Q: The target is a putative nucleotidyltransferase substrate binding domain-containing protein from Vibrio parahaemolyticus, and the binder is a nanobody, both numbered sequentially.

Target: MLENNGHNEKSLNIKKSAIGLLVDIARIYALHKGGGMLSTEERFDFAYDRGLINSTSHQDLIGTYRYVTQLRYSHQLQCLQGGKPVTNAIFPEHFGSFERQHLKDAFRIIRGYQDTLKMKFGS

Starting design: QVQLAESGGGLVQPGGSLRLSCSASGGTDMLNSMGWYRQAPGKQRELVASINLYISNRTNYADSVKGRFTISRDNVEKRVYLEMNNLKPEDTAVYYCNARSLVGEYWGQGTQVTVSS

Computed backbone of the complex, before any changes:
């Protein structure tokens, strides 16, 4: 979800709006393991190995997690190099049009799996 | 400093095929996407195809090349390919590799593709 930064620029909290959601998706798929011994990627691997998601879904979830994690790392490195406070707030308006499309694709994937899980496990 | 090297351009007859390759080197860890642009004489540079380096089944194509061109990538190295099939005279252009990170955009020197009868 986009947020204003007080300068009429809309920002996106990549941890809250993308990474955290993928972590939650992974935890739901791996509830049987319990305990939190698995990383997010290991949870997606577990779901695939148990037949809970197919190969395409596994590739989507792993790729999306790596993409949004890399966006966070890139942003935080930029903050450090610029001598600015380290945040999770990125600015999609600063992206070129095709990079914004890639970001939109990532959110579409996340939303699709949230909806799938609500249909299977939501009440 | 990210550097891009293209290869694979050339002269081909209409209906023919070419495969372009682009490799990225130097500080590539922060790259999120790569793609191809082209510029024909007298025209503006336009997007041809792009691919996300992490979500590899997410590609973007200009309408004029859909179904004829395919972008793909090497999972190990920051390298992308453009398979160009059923080439037409209007595909004649200098093709530029492009790479993007959150903070930067990088361009290759370009490779000439000429489709002539």
């Amino acid at each position: 979800m986009l947020e204003n930064n007080g300068h009429n620029e809309k920002s996106l909290n990549i941890k809250k709006s993308a990474i955290g959601l993928l972590v939650d998706i992974a935890r739901i798929y791996a509830l049987h393991k319990g305990g939190g011994m698995l990383s997010t990627e290991e949870r997606f691997d577990f779901a695939y190995d148990r037949g809970l998601i197919n190969s395409t879904s596994h590739q989507d979830l792993i790729g999306t997690y790596r993409y949004v994690t890399q966006l966070r790392y890139s942003h935080q490195l930029q903050c450090l190099q610029g001598g600015k406070p380290v945040t999770n707030a990125i600015f999609p308006e600063h992206f070129g049009s095709f990079e914004r499309q890639h970001l939109k694709d990532a959110f579409r994937i996340i939303r699709g799996y949230q909806d799938t899980l609500k249909m299977k496990f939501g009440s | 400093q990210v550097q891009l090297a293209e290869s694979g351009g050339g002269l081909v007859q209409p209906g023919g095929s070419l495969r372009l390759s682009c490799s990225a080197s130097g500080g590539t860890d922060m790259l999120n996407s790569m793609g191809w642009y082209r510029q024909a004489p007298g025209k503006q540079r336009e997007l041809v195809a792009s691919i996300n380096l992490y979500i590899s089944n997410r590609t973007n194509y200009a309408d004029s090349v859909k179904g004829r061109f395919t972008i793909s990538r090497d999972n190990v190295e920051k390298r992308v390919y453009l398979e160009m099939n059923n080439l037409k005279p209007e595909d004649t252009a200098v093709y530029y590799c492009n790479a993007r990170s959150l903070v930067g955009e990088y361009w290759g020197q370009g490779t000439q593709v000429t489709v002539s009868s």

How does this design sit?

A: It lies against a mostly helical surface. Its CDR2 residues Asn52, Tyr54 and Ile55 surround target Tyr67, while Arg58 forms a salt bridge with target Asp60. Binder Tyr37, Leu47, Ser50 and Arg100 enclose the target's loop residue Phe98, and CDR3 reaches target His75 and Gln78. All structures and binding outcomes here are computed, not measured.

Q: If the binder carried Tyr54Val + Arg58Lys, would it bind more strongly?

A: No, binding is predicted to weaken. The mutant has no reliable pose. Valine probably cannot span target Arg66, Tyr67 and Gln70 as tyrosine does, and lysine may pair differently with Asp60, but their effects cannot be separated.

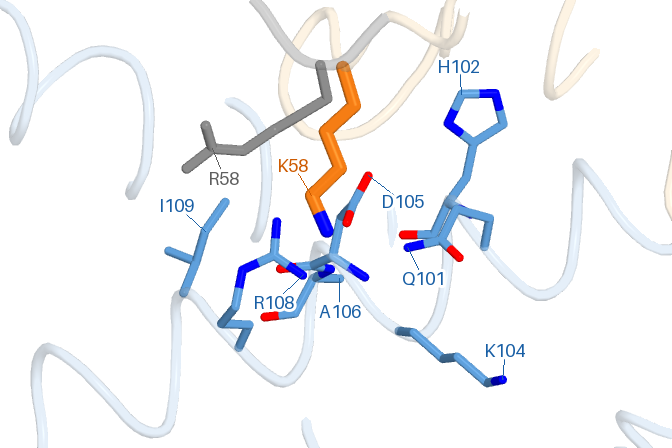
Arg58Lys, overlaid on the earlier pose near target Asp105, Arg108 and Ile109, with the old side chain gray, the new orange and target residues blue. Only one of the repeated predictions is pictured each time, with dashes for its possible hydrogen bonds; the text follows the consensus of the predictions, so the two can differ.

Q: How does Asn52His + Tyr54Leu compare with the best design so far?

A: It falls short in predicted affinity, and its placement is uncertain. Both original residues touch target Tyr67, so either mutation could disturb that packing.

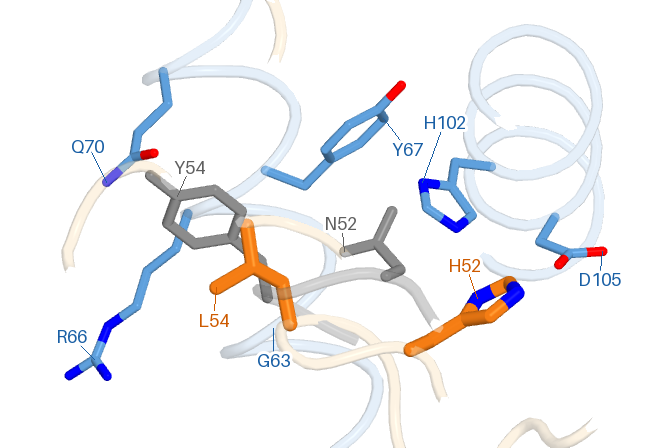
Asn52His + Tyr54Leu beside target Arg66, Tyr67, Gln70 and His102.

Q: Evaluate the effect of Arg100Leu.

A: Predicted affinity decreases. Arginine rests against target Phe98, which might seem to suit leucine too. With no dependable pose, the loss goes unexplained.

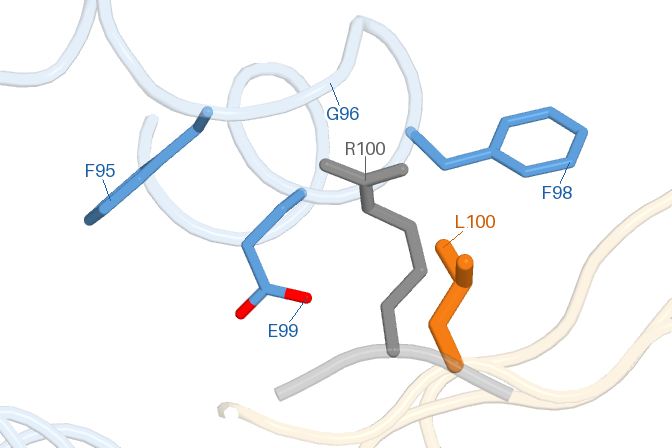
Arg100Leu near target Phe98 and Glu99.

Q: Does Asn32Asp + Ser50Asn tend to improve or spoil binding?

A: It tends to spoil predicted binding, leaving no clear pose. Asn32 touches target Tyr67 and Ser50 touches Phe98; added charge at the first or bulk at the second may fit poorly.

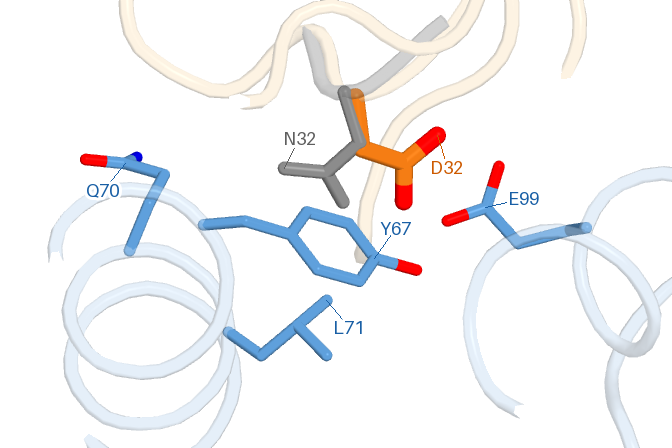
Asn32Asp, overlaid on the earlier pose near target Tyr67 and Glu99.

Q: Would Val103Tyr strengthen binding?

A: Yes, binding is predicted to strengthen. In CDR3, valine reaches only target Gln78. Tyrosine keeps that contact and both packs against and hydrogen-bonds to His75, probably benefiting from its longer reach and hydroxyl. Binder Ser50 also gains a hydrogen bond to target His102. Tyr103 is carried forward.

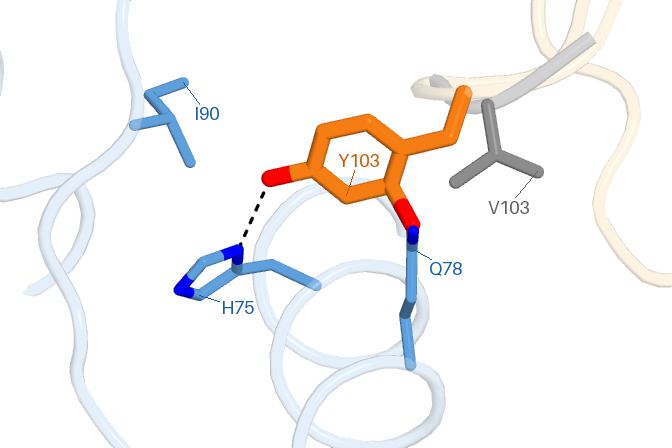
Val103Tyr beside target His75, Gln78 and Ile90.

Q: How does Tyr103Ile compare?

A: It trails the best design so far in predicted affinity. Like valine, isoleucine touches only target Gln78, which supports the value of reaching His75. Binder Arg58 also loses its salt bridge.

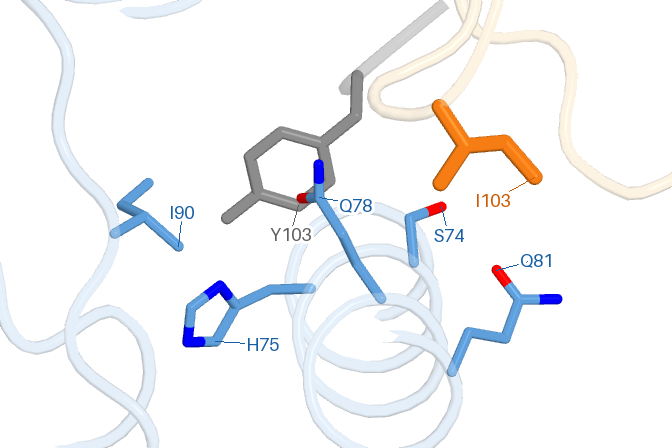
Tyr103Ile beside target His75 and Gln78.

Q: What does Met30Ala + Asn52Arg do?

A: Predicted affinity drops sharply, and no convincing pose emerges. Alanine removes a side chain lying along target Tyr73, Ser74 and Leu77, while arginine may crowd asparagine's place between Tyr67 and His102.

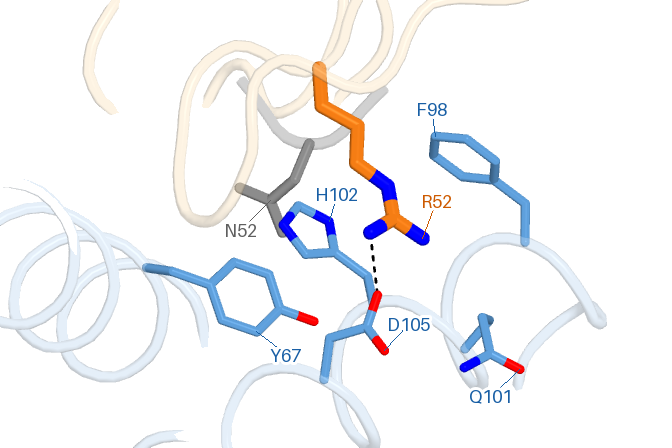
Asn52Arg near target Tyr67, Phe98 and His102.

Q: Does Ser33Lys help or hurt?

A: It hurts predicted binding badly, with no trustworthy placement. Ser33 in CDR1 hydrogen-bonds to target Glu99. Lysine offers a complementary charge but may be too long for the space.

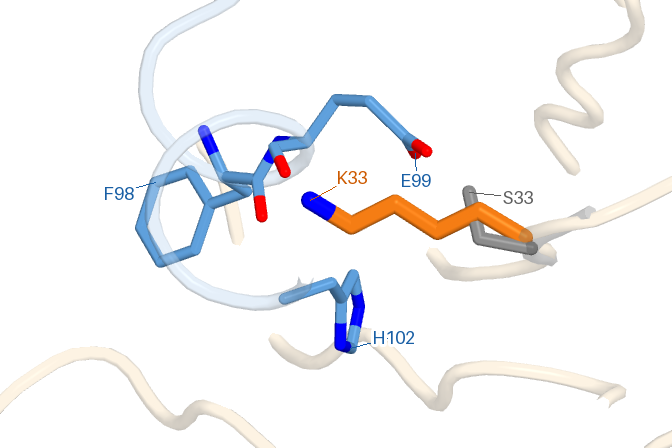
Ser33Lys, overlaid on the earlier pose near target Phe98, Glu99 and His102.

Q: Would the binder hold more tightly with Asp29Ser + Ser56Pro?

A: Yes, tighter binding is predicted. Position 29 keeps its hydrogen bond to target Gln70, which uses the binder's backbone. Proline packs against target Gln59, which serine only grazes, and may stiffen CDR2, though binder Ile55 loses contact with Gly63. Neither mutation can be credited alone, and both are kept.

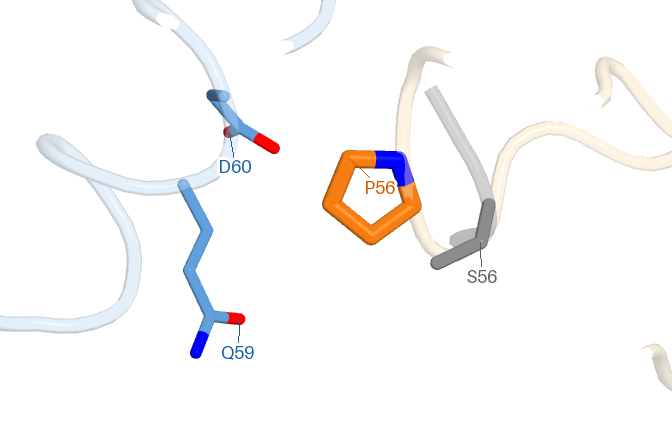
Ser56Pro beside target Gln59 and Asp60.

Q: How does Ile51Gln + Leu102Asn measure up?

A: Its predicted affinity is below that of the best design so far. Position 51 hardly meets the target either way. Leu102 nestles among target Leu71, Ser74, His75 and Phe95, whereas asparagine keeps only Leu71, hydrogen-bonding to its backbone. Lost hydrophobic packing is a plausible cause, and binder Tyr103 also stops packing on His75.

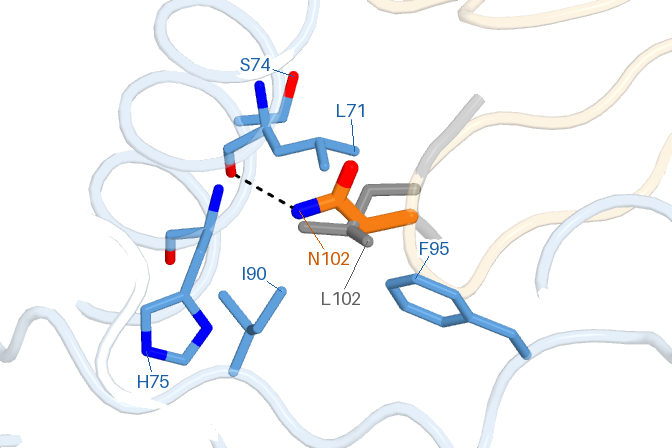
Leu102Asn among target Leu71, Ser74, His75 and Phe95.

Q: Evaluate Asn32Lys.

A: Predicted affinity falls steeply, and the pose is unresolved. Both this and the aspartate-containing mutant lose, so the spot against target Tyr67 may prefer a compact, neutral residue.

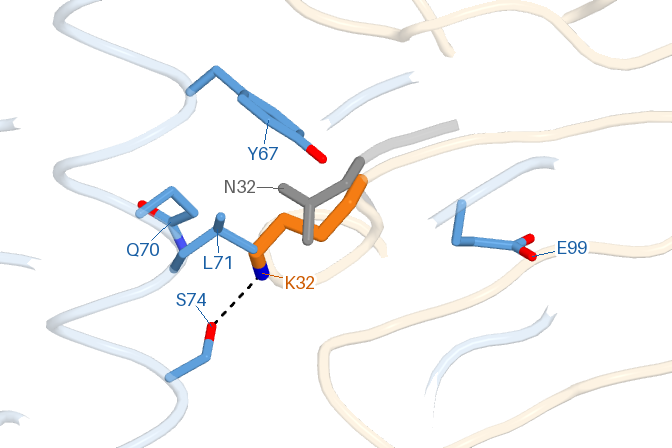
Asn32Lys near target Tyr67, Leu71 and Glu99.

Q: Does Tyr54Asp improve or spoil binding?

A: It severely spoils predicted binding, with no credible pose. A short, charged side chain probably cannot replace the ring's broad contact with target Arg66, Tyr67 and Gln70, even with that arginine nearby.

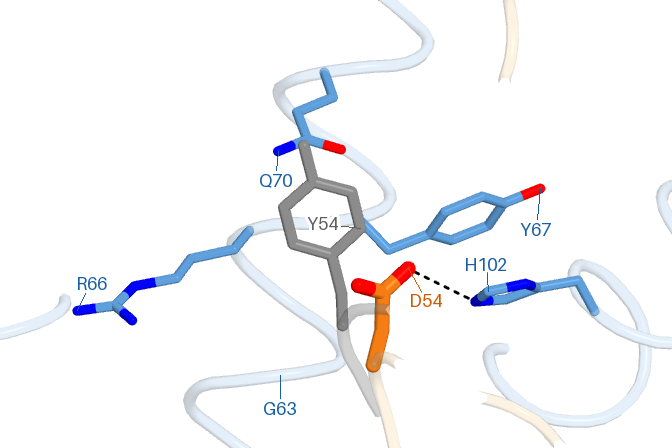
Tyr54Asp beside target Arg66, Tyr67 and Gln70.

Q: Would Met30Gly make binding stronger?

A: No, predicted binding stays about the same, and Met30 remains. Here methionine packs only against target Ser74, which glycine merely brushes. Its apparent dispensability points toward Asn52Arg as the problem in the earlier pair.

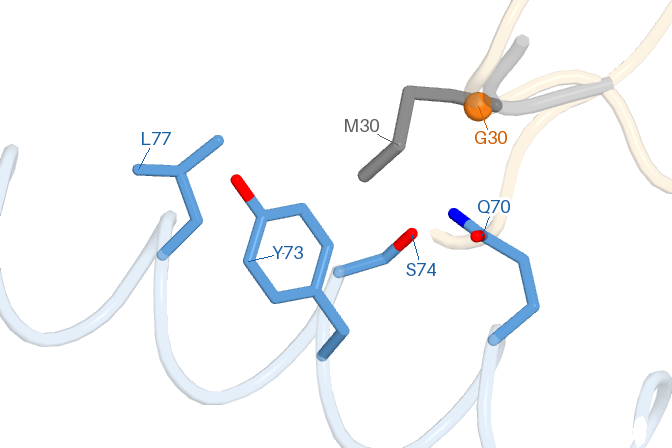
Met30Gly near target Gln70, Ser74 and Leu77.

Q: How does Asn52His alone compare?

A: It closely matches the best design so far in predicted affinity, and is not adopted. Histidine still packs against target Tyr67 and His102, while contacts elsewhere come and go. This casts suspicion on Tyr54Leu in their shared mutant, although the background differs.

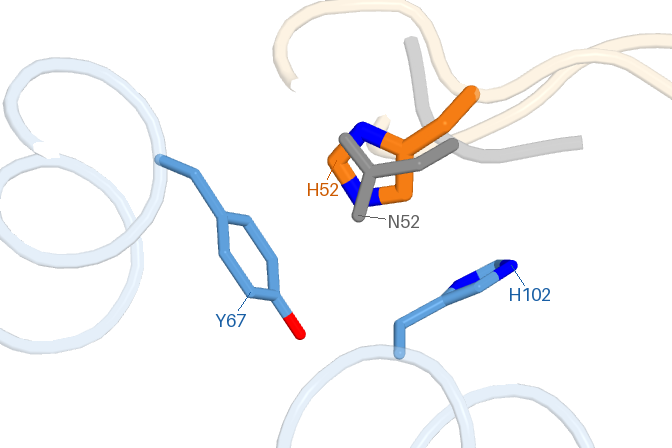
Asn52His beside target Tyr67 and His102.

Q: What is the effect of Arg58Ile + Arg100Gly?

A: Predicted affinity rises greatly. Isoleucine gives up the salt bridge to target Asp60, keeps packing on Asp105 and Ile109, and adds His102 and Ala106, a helix face that plausibly suits a compact hydrophobic group. Meanwhile binder Ile55 leaves Ala106 and Ile109, and Pro56 leaves Gln59.

Arg100 by now scarcely touches the target. Glycine, unlike leucine, may make room for the target's loop: binder Asn32 gains a hydrogen bond to Glu99, and Ser33 one to the Ser97 backbone. Both mutations are kept, their separate contributions unknown.

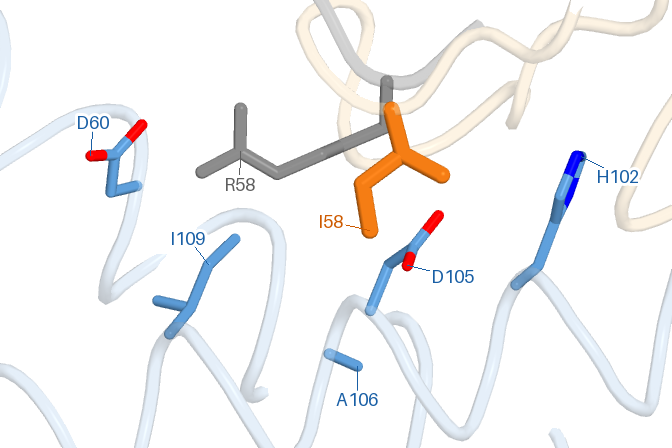
Arg58Ile beside target His102, Asp105, Ala106 and Ile109.

Q: Is Asn57His + Ser101Lys helpful or harmful?

A: It seems to be neither in the predictions, and is set aside. Histidine preserves the hydrogen bond to target Asp60 and adds packing, while position 101 stays marginal. Around target Ser97, hydrogen bonds from binder Ser33 and Asn98 give way to one from Tyr37.

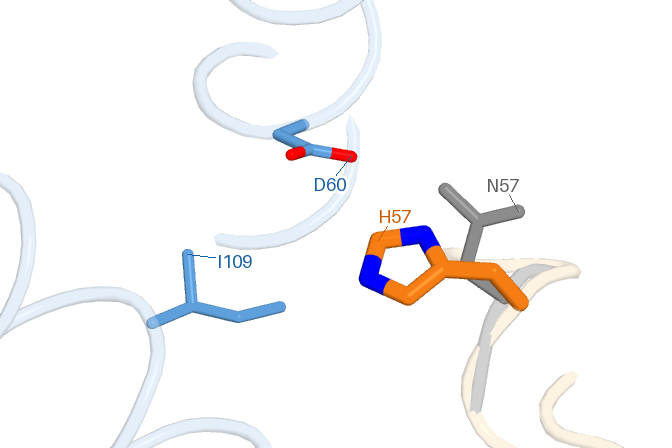
Asn57His near target Asp60 and Ile109.

Q: Would Tyr54Arg + Ile58Tyr strengthen binding?

A: No, it is predicted to weaken greatly. Arg54 loses contact with target Arg66, perhaps through repulsion, and the bulkier Tyr58 loses His102 and Ala106. Binder Ser50 and Asn52 also lose their hydrogen bonds to His102. Either mutation could be responsible.

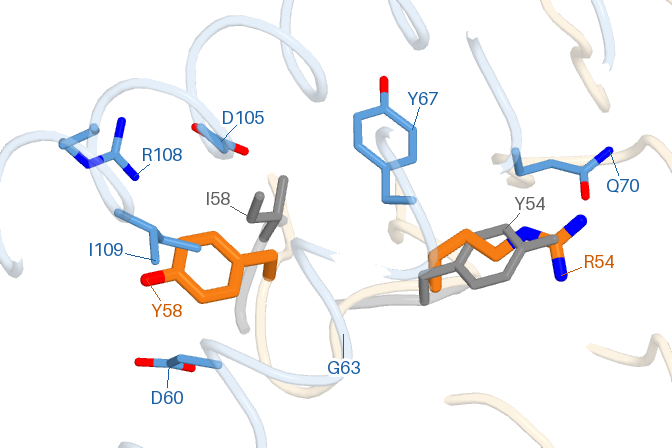
Tyr54Arg + Ile58Tyr near target Tyr67, Gln70, Asp105 and Ile109.

Q: Which design is best overall?

A: The one carrying Asp29Ser + Ser56Pro + Arg58Ile + Arg100Gly + Val103Tyr. It is predicted to bind far better than the start, with a confidently modelled interface.

Final design: QVQLAESGGGLVQPGGSLRLSCSASGGTSMLNSMGWYRQAPGKQRELVASINLYIPNITNYADSVKGRFTISRDNVEKRVYLEMNNLKPEDTAVYYCNAGSLYGEYWGQGTQVTVSS

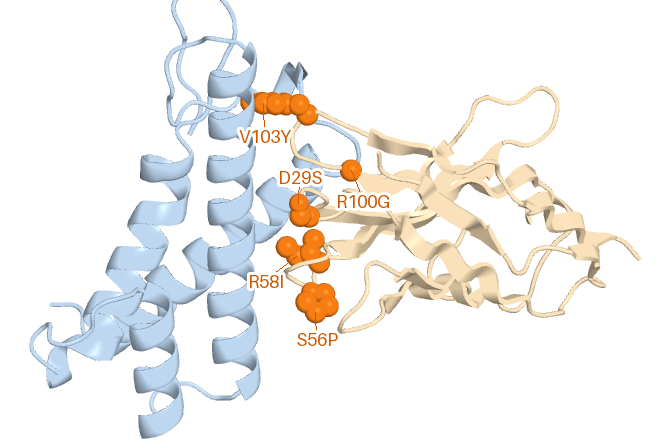
The final complex, with the target pale blue, the binder pale orange and changed side chains as orange spheres.

Q: What does this target want from a binder?

A: The predictions favor tyrosine at binder position 54, across target Arg66, Tyr67 and Gln70, and at 103, reaching His75. They favor hydrophobic leucine at 102, against Leu71 and Phe95, and isoleucine at 58, against Ala106 and Ile109, at least together with glycine at 100. Binder Tyr37 and Leu47 cover target Phe98, while compact, neutral polar residues at 32, 33, 50 and 52 hydrogen-bond to Ser97, Glu99 and His102.

Binder positions 30, 57 and 101 appear tolerant, and 52 accepts histidine. The predictions disfavor long, positively charged side chains at 32, 33 and probably 52, leucine at 100, replacing either key tyrosine, and probably a polar residue at 102.